Designing a nanobody against a spider barrier-to-autointegration factor-like protein

The target is the barrier-to-autointegration factor-like protein from Araneoidea: MPKVSQKYLDFMNSPIGDKDIDSIPGINEAMSKKLVAQGYDKAWVLLGQFLVLKKNKNSFLVWMKEFCGATNYGASLCYQCLSEWCDMYI

The starting binder is a nanobody, numbered sequentially rather than by an antibody scheme: QVQLVESGGGLVQPGGSLRLSCAASGFTFSRYPMIWVRQAPGKGPEWIAYIGRRGSTLRDDSTKGRFTISRDNAKNTLYLQMTSLKPEDTALYYCARFNLEKPGSLYRGPGTQVTVSS

Predicted structure:
Amino acid sequence: MPKVSQKYLDFMNSPIGDKDIDSIPGINEAMSKKLVAQGYDKAWVLLGQFLVLKKNKNSFLVWMKEFCGATNYGASLCYQCLSEWCDMYI
Amino acid sequence: QVQLVESGGGLVQPGGSLRLSCAASGFTFSRYPMIWVRQAPGKGPEWIAYIGRRGSTLRDDSTKGRFTISRDNAKNTLYLQMTSLKPEDTALYYCARFNLEKPGSLYRGPGTQVTVSS
């Protein structure tokens, strides 16, 4: 069961701004390193990718696993956070 | 004029159950995620449970699955079902919504007191 965390609530409670990639819930250190190495160093960059995939859950989860080695849990939490963030802000 | 009003708190013995309610008005309830927060005397706020606009939920691990958040969008009401209550659950419980006009802050109600004591 995904848990409520201050990280999740902090992300949701503000505009995307210039937040670092590791501010997104579900992004662990290993994923962050792979993302940064590919130029995905800011949350808005990953948000862009999420939007390019048209917010499709399966597409985003597959992409996350392939691109940065995401676990099912981490990718799902990231998807939920970005999806709900978009519902509030876009 | 976002308004949130909690109810259902009270004094309960250890092992007991309570259902908290949060009546929402002044905004389109179904469009927002909602959260329950508790604050014990002398402690900072503790995030208990989260429910998204489409019903997805997150829970705090410290409650060990004893608390269940739910919402009834038709009634503009948020719920927290608490079971197997322990003395450490004693706190002021309030519901909250993100404040998009003032990021970093929350709209919250005055809270409802839950006291678990024998």

Every structure and every effect on binding described here is a computed prediction, not a measurement.

Problem: What does the swap Y50K, in the binder's CDR2, do to the starting design?

Solution: It ranks lower, so the starting design remains the running best. An aromatic ring gives way to a flexible, positively charged chain, but neither version is placed reliably on the target, so contacts cannot explain the difference.

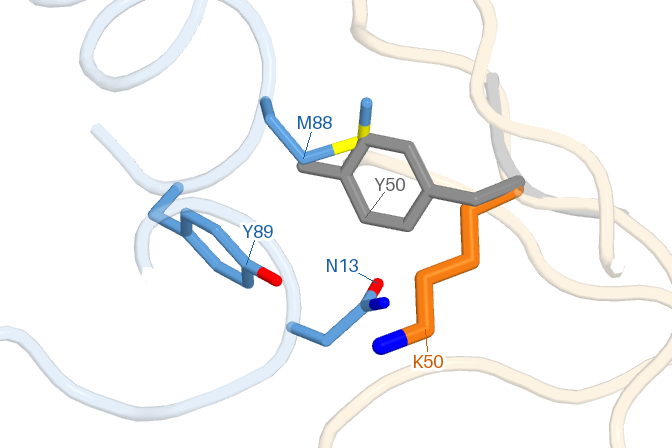
Y50K near target N13, M88 and Y89, with the old binder laid onto the new pose, the old side chain gray, the new one orange and target residues blue. Dashes in these pictures mark polar contacts in a single prediction; a bond that most other predictions lack is treated as absent in the text.

Problem: How does the starting design respond to L106F in CDR3?

Solution: The predicted effect is strongly positive, and this becomes the running best. The binder now adopts a well-defined pose, although F106 only grazes target N13. So slight a contact hardly explains the gain; the ring may instead help hold CDR3 in a useful shape.

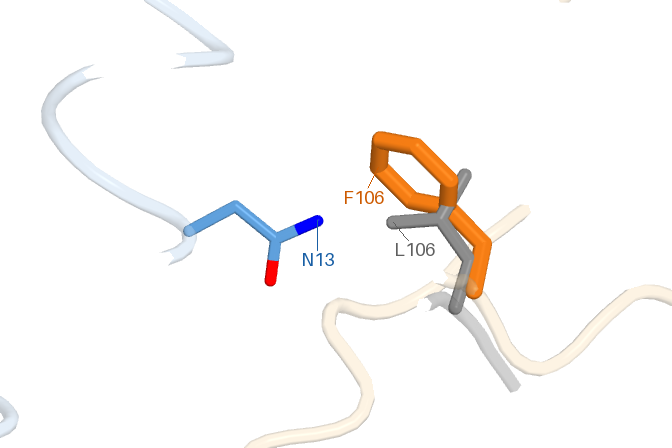
L106F beside target N13.

Problem: With F106 in place, what follows from the CDR3 swap F98L?

Solution: It is predicted to impair binding and is dropped. F98 rests against target L9, M12, N13 and M88, a largely hydrophobic patch, whereas the smaller leucine misses L9. Elsewhere, binder S56 loses its hydrogen bond to target Q80, binder P103 leaves target P15, and binder G104 loses its backbone bond to target N13. The ring seems both to fill the patch and to position other contacts.

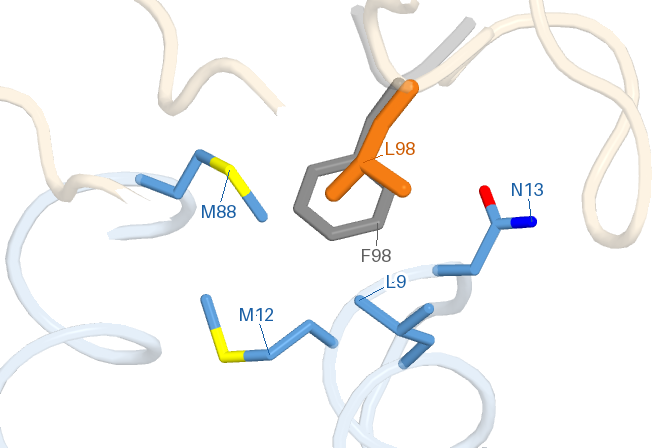
F98L with target L9, M12, N13 and M88.

Problem: What happens when L58V shortens a side chain in CDR2?

Solution: The variant ranks far lower, and leucine stays. L58 nestles among target P2, K3, V4 and Y8, near the N-terminus. With valine there is no dependable pose, perhaps because the shorter chain cannot span these residues.

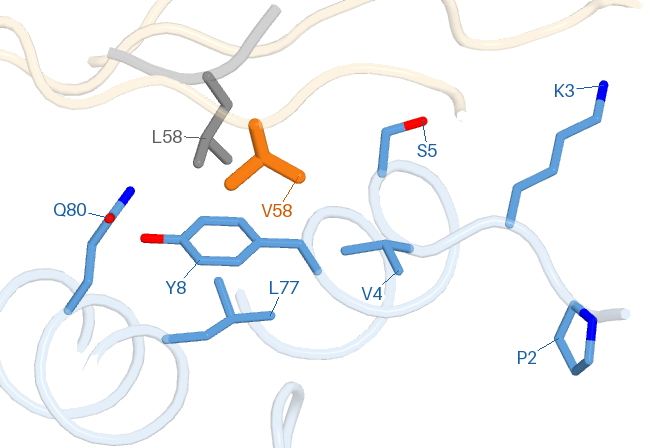
L58V among target P2, K3, V4 and Y8.

Problem: How does a larger residue fare at the same position, in L58W?

Solution: This is expected to be a much weaker binder and is set aside. Leucine's fit against the target's N-terminal stretch gives way to an uncertain placement of the whole nanobody. Tryptophan offers ample hydrophobic surface, but its rigid double ring may be too bulky here.

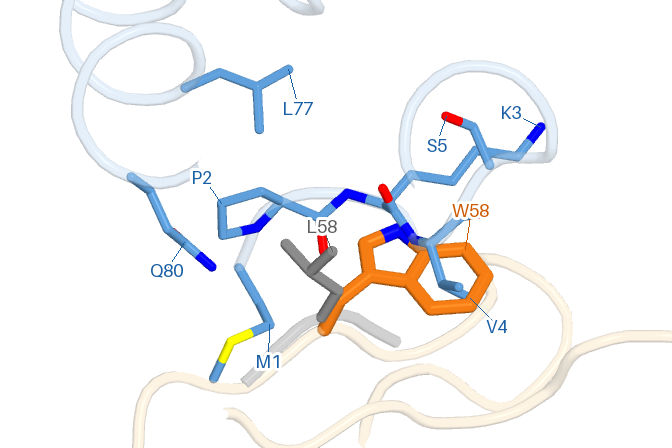
L58W, laid onto the earlier design's pose, near target M1, P2, K3 and V4.

Problem: In CDR3, how does F106M compare with the running best?

Solution: The predicted effect is negative, so F106 is kept. Methionine brushes target N13 just as phenylalanine does, and binder L58 even gains a contact with target Q80. The contacts leave the decline unexplained.

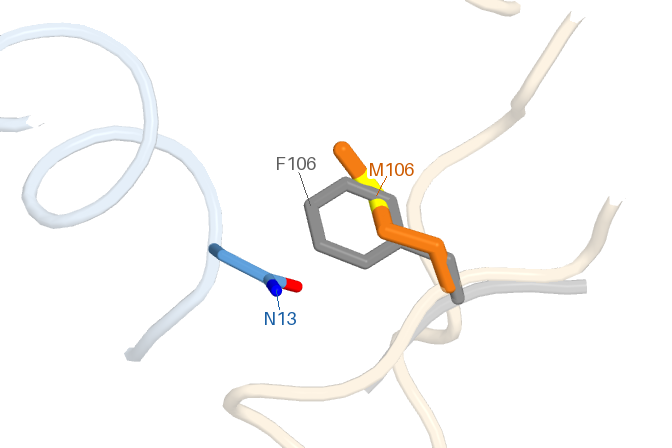
F106M next to target N13.

Problem: What comes of putting a charge into CDR3 with P103K?

Solution: The design ranks lower and is not carried forward. P103 lies against target S14 and P15, while lysine reaches only S14, and neighbouring binder G104 loses its backbone hydrogen bond with target N13. Proline restricts the backbone, which probably helps present the loop for that bond.

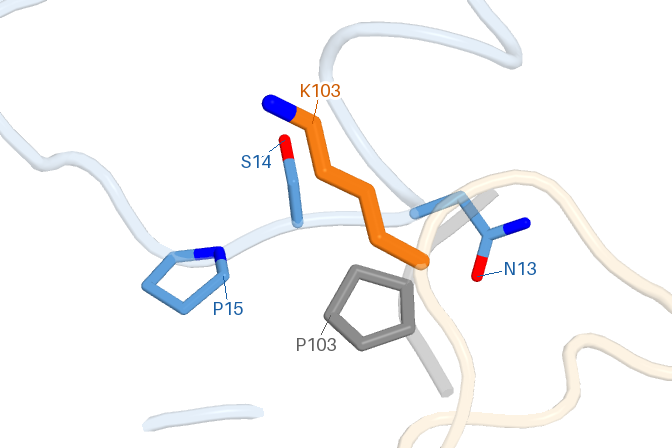
P103K with target N13, S14 and P15.

Problem: L100I moves the branch point of a CDR3 side chain. What is the result?

Solution: The swap is predicted to impair binding, and L100 remains. Both isomers touch target M88 and Y89, but other contacts shift. Binder R53 gains a salt bridge to target D87 and binder F106 settles against target N13, while binder W47, Y50 and S56 lose packing against target V4, L9 and Q80, respectively. Branching nearer the backbone may tilt the binder into a poorer overall fit.

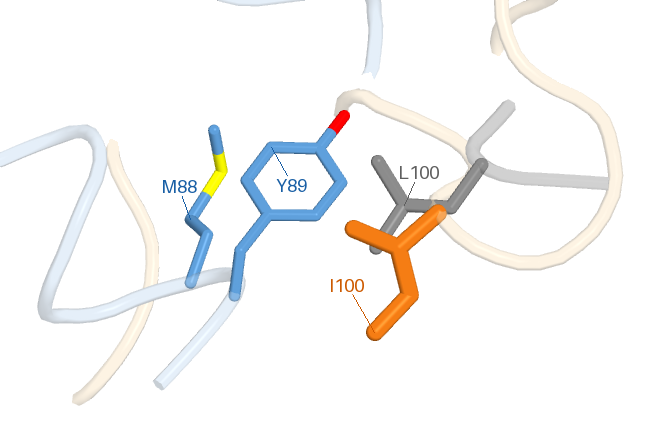
L100I beside target M88 and Y89.

Problem: Back in CDR2, what does L58Y do?

Solution: Its predicted effect is strongly negative, leaving the running best unchanged. Leucine's contacts with target P2, K3, V4 and Y8 have no counterpart, since the variant lacks a trustworthy pose. Taken with valine and tryptophan, this suggests a site matched to leucine's size and shape.

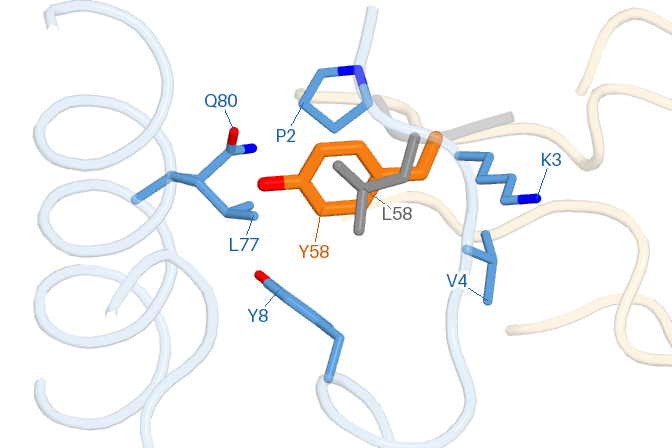
L58Y with target P2, K3, V4 and Y8.

Problem: How does the design fare when S56Y puts a ring in place of a small polar side chain in CDR2?

Solution: It ranks higher and becomes the running best. Serine hydrogen-bonds to target Q80 and E84 and also touches Q80. Tyrosine gives up both bonds but still lies against Q80. Its broad face plausibly gains more by covering the target helix than is lost with hydrogen bonds that water can replace.

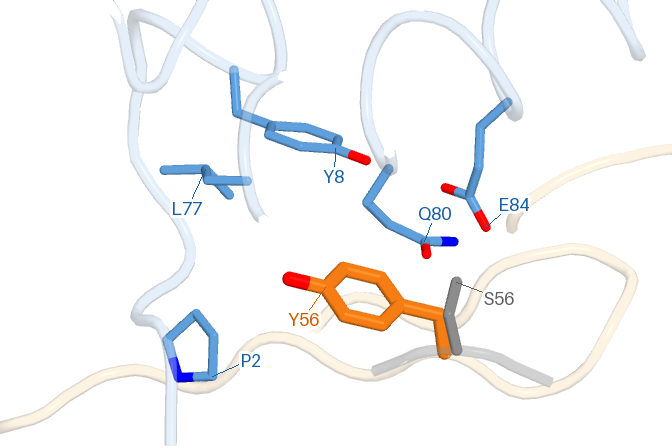
S56Y near target Y8, L77, Q80 and E84.

Problem: On the design carrying Y56 and F106, what is the effect of S105L in CDR3?

Solution: A weaker binder is expected, so serine stays. The backbone of S105 hydrogen-bonds to target N13, whereas leucine merely skims that residue. The larger side chain may nudge the loop out of bonding position.

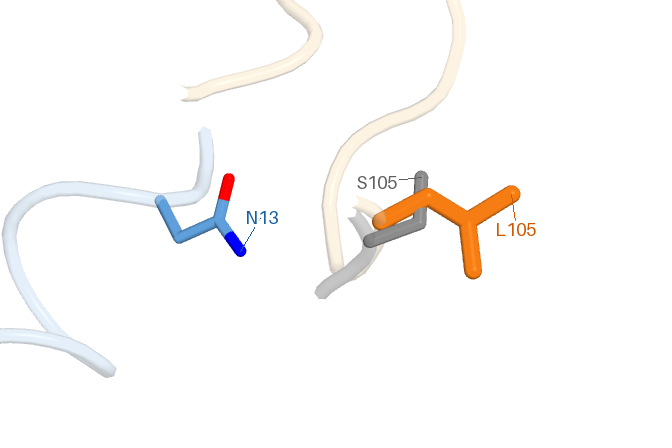
S105L alongside target N13.

Problem: What does an unbranched side chain do in CDR3, through L100M?

Solution: The predicted effect is about neutral, and the running best keeps L100. Methionine covers target M88 and Y89 as leucine does. Set beside isoleucine, this step suggests that the position accepts hydrophobic chains that do not branch next to the backbone.

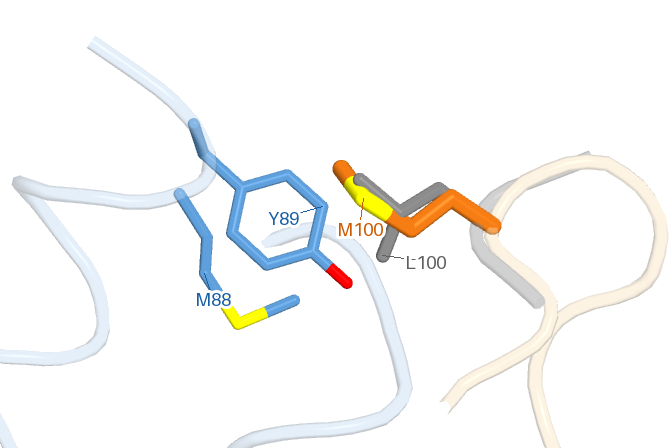
L100M with target M88 and Y89.

Problem: R59W trades a charged CDR2 residue for a large aromatic one. How does it rank?

Solution: It ranks higher, and W59 joins Y56 and F106 in the running best. Both residues form backbone-to-backbone hydrogen bonds with target P2 and V4, but tryptophan also leans on target M1, as binder K64 now does. Covering that methionine appears to outweigh the packing lost between binder Y50 and target V4, and between binder D61 and target K3.

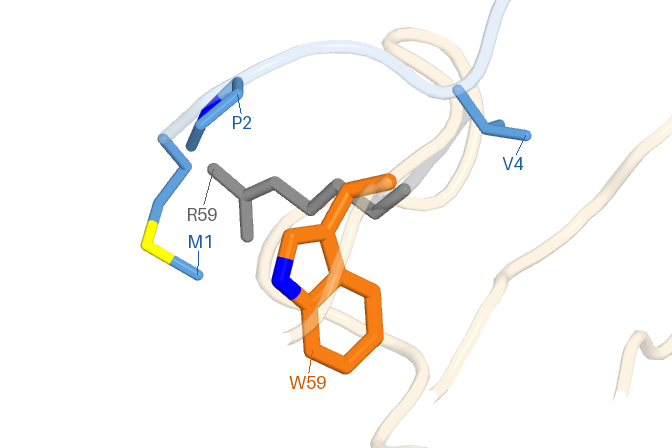
R59W beside target M1, P2 and V4.

Problem: What does this running best make of F98P in CDR3?

Solution: The swap is predicted to impair binding severely and is discarded. Where F98 bridges target L9, M12, N13 and M88, the proline variant finds no convincing pose. Proline removes both the aromatic ring and a backbone hydrogen-bond donor, and either loss could matter.

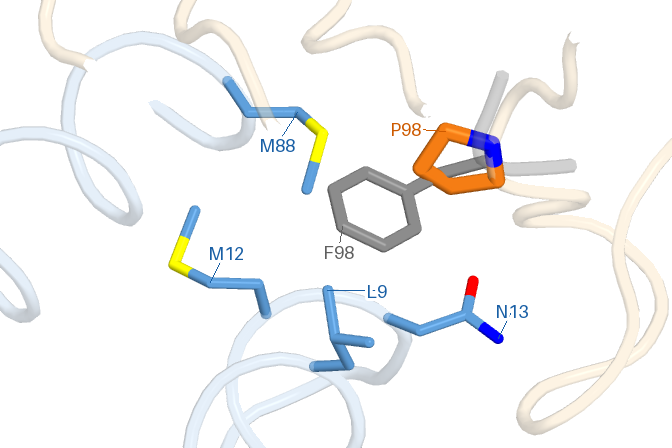
F98P among target L9, M12, N13 and M88.

Problem: What happens when G104L adds a side chain to CDR3?

Solution: The variant ranks far lower, so glycine is retained. G104 pairs its backbone with that of target N13, while leucine holds no consistent contact with the target. The loop probably needs glycine's small size or its access to unusual backbone angles.

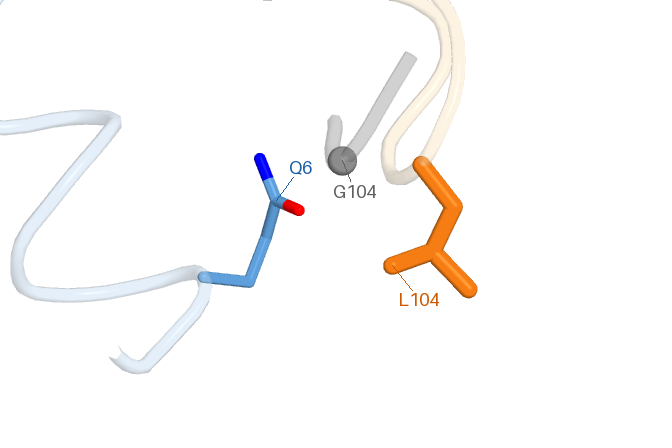
G104L near target Q6, with the old binder laid onto the new pose.

Problem: Y50T keeps a hydroxyl in CDR2 on a smaller side chain. What is the outcome?

Solution: A much weaker binder is expected, and Y50 stays. Tyrosine presses against target Y8, L9 and E84 and hydrogen-bonds to E84; with threonine, the binder's placement becomes uncertain. The ring likely supplies both a packing surface and the reach its hydroxyl needs, a combination that lysine also lacks.

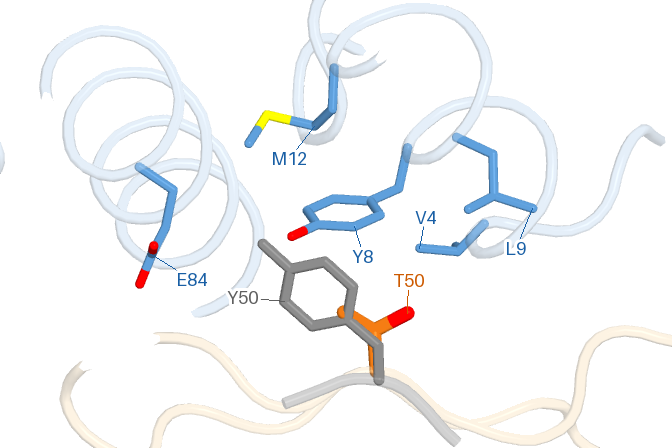
Y50T with target Y8, L9, M12 and E84.

Problem: How does R54P, also in CDR2, affect the design?

Solution: The predicted effect is large and negative, so the swap is not kept. R54 makes a salt bridge with target D87 and a hydrogen bond to target S83, whereas proline has no lasting target contact. Binder R53 picks up a salt bridge to D87 and a backbone hydrogen bond to target E84, while binder K64 leaves target M1. The neighbouring arginine apparently cannot compensate, and proline may also distort the loop.

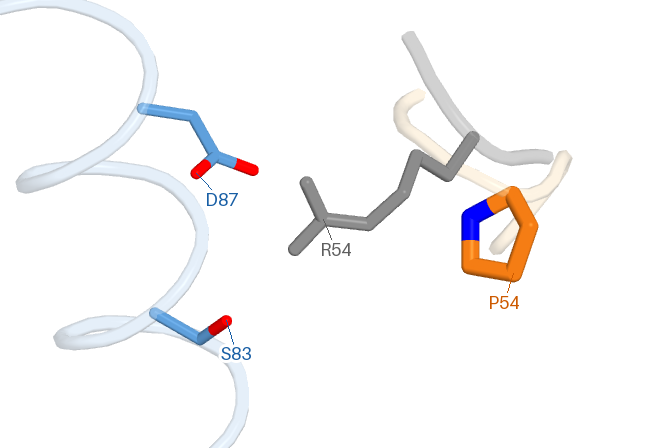
R54P next to target S83 and D87.

Problem: What does the CDR3 swap F98I bring?

Solution: It ranks far lower, and F98 is kept. Isoleucine still touches target N13 and M88 but loses L9 and M12, while binder Y32 gains a contact with target M88. Together with leucine and proline, this points to a need for phenylalanine's reach and flat surface.

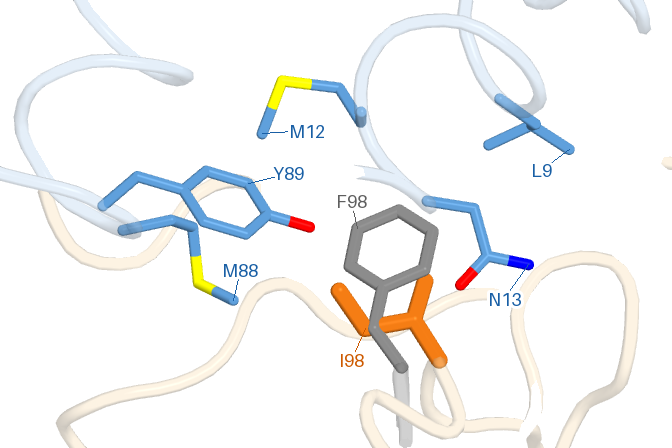
F98I with target L9, M12, N13 and M88.

The overall best design carries S56Y, R59W and L106F, has a confidently predicted interface and ranks far higher than the start: QVQLVESGGGLVQPGGSLRLSCAASGFTFSRYPMIWVRQAPGKGPEWIAYIGRRGYTLWDDSTKGRFTISRDNAKNTLYLQMTSLKPEDTALYYCARFNLEKPGSFYRGPGTQVTVSS

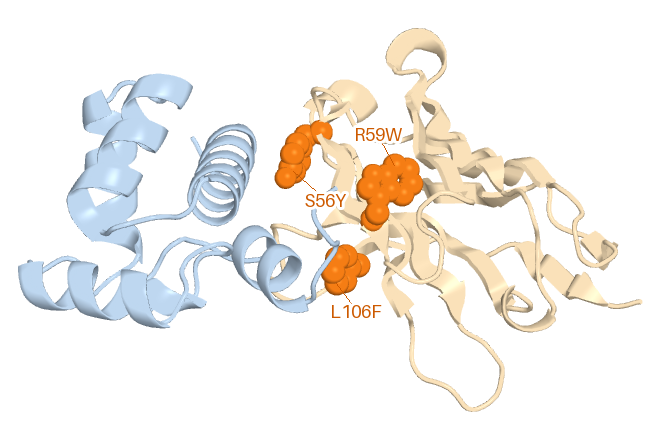
The whole final complex, with the target pale blue, the binder pale orange and side chains that differ from the start as orange spheres.

What, then, does this target want from a binder? The predictions favor closely fitted hydrophobic side chains across its N-terminal segment and C-terminal helix. On the binder, that means phenylalanine at 98 for target L9, M12 and M88, tyrosine at 50 for target Y8, L9 and E84, leucine at 58 for target P2, K3, V4 and Y8, and leucine or methionine at 100 for target M88 and Y89. Aromatic rings are also favored at binder 56, against target Q80 and E84, at binder 59, against target M1, and at binder 106, where the benefit may be indirect.

Among polar contacts, the predictions favor keeping binder R54 opposite target D87, the backbone of binder 59 paired with target P2 and V4, and the binder's P103, G104 and S105 arranged for backbone bonds to target N13. They argue against shrinking or enlarging binder L58, removing the rings at 50, 98 or 106, branching near the backbone at 100, placing proline at 54, and putting longer side chains at 103 to 105.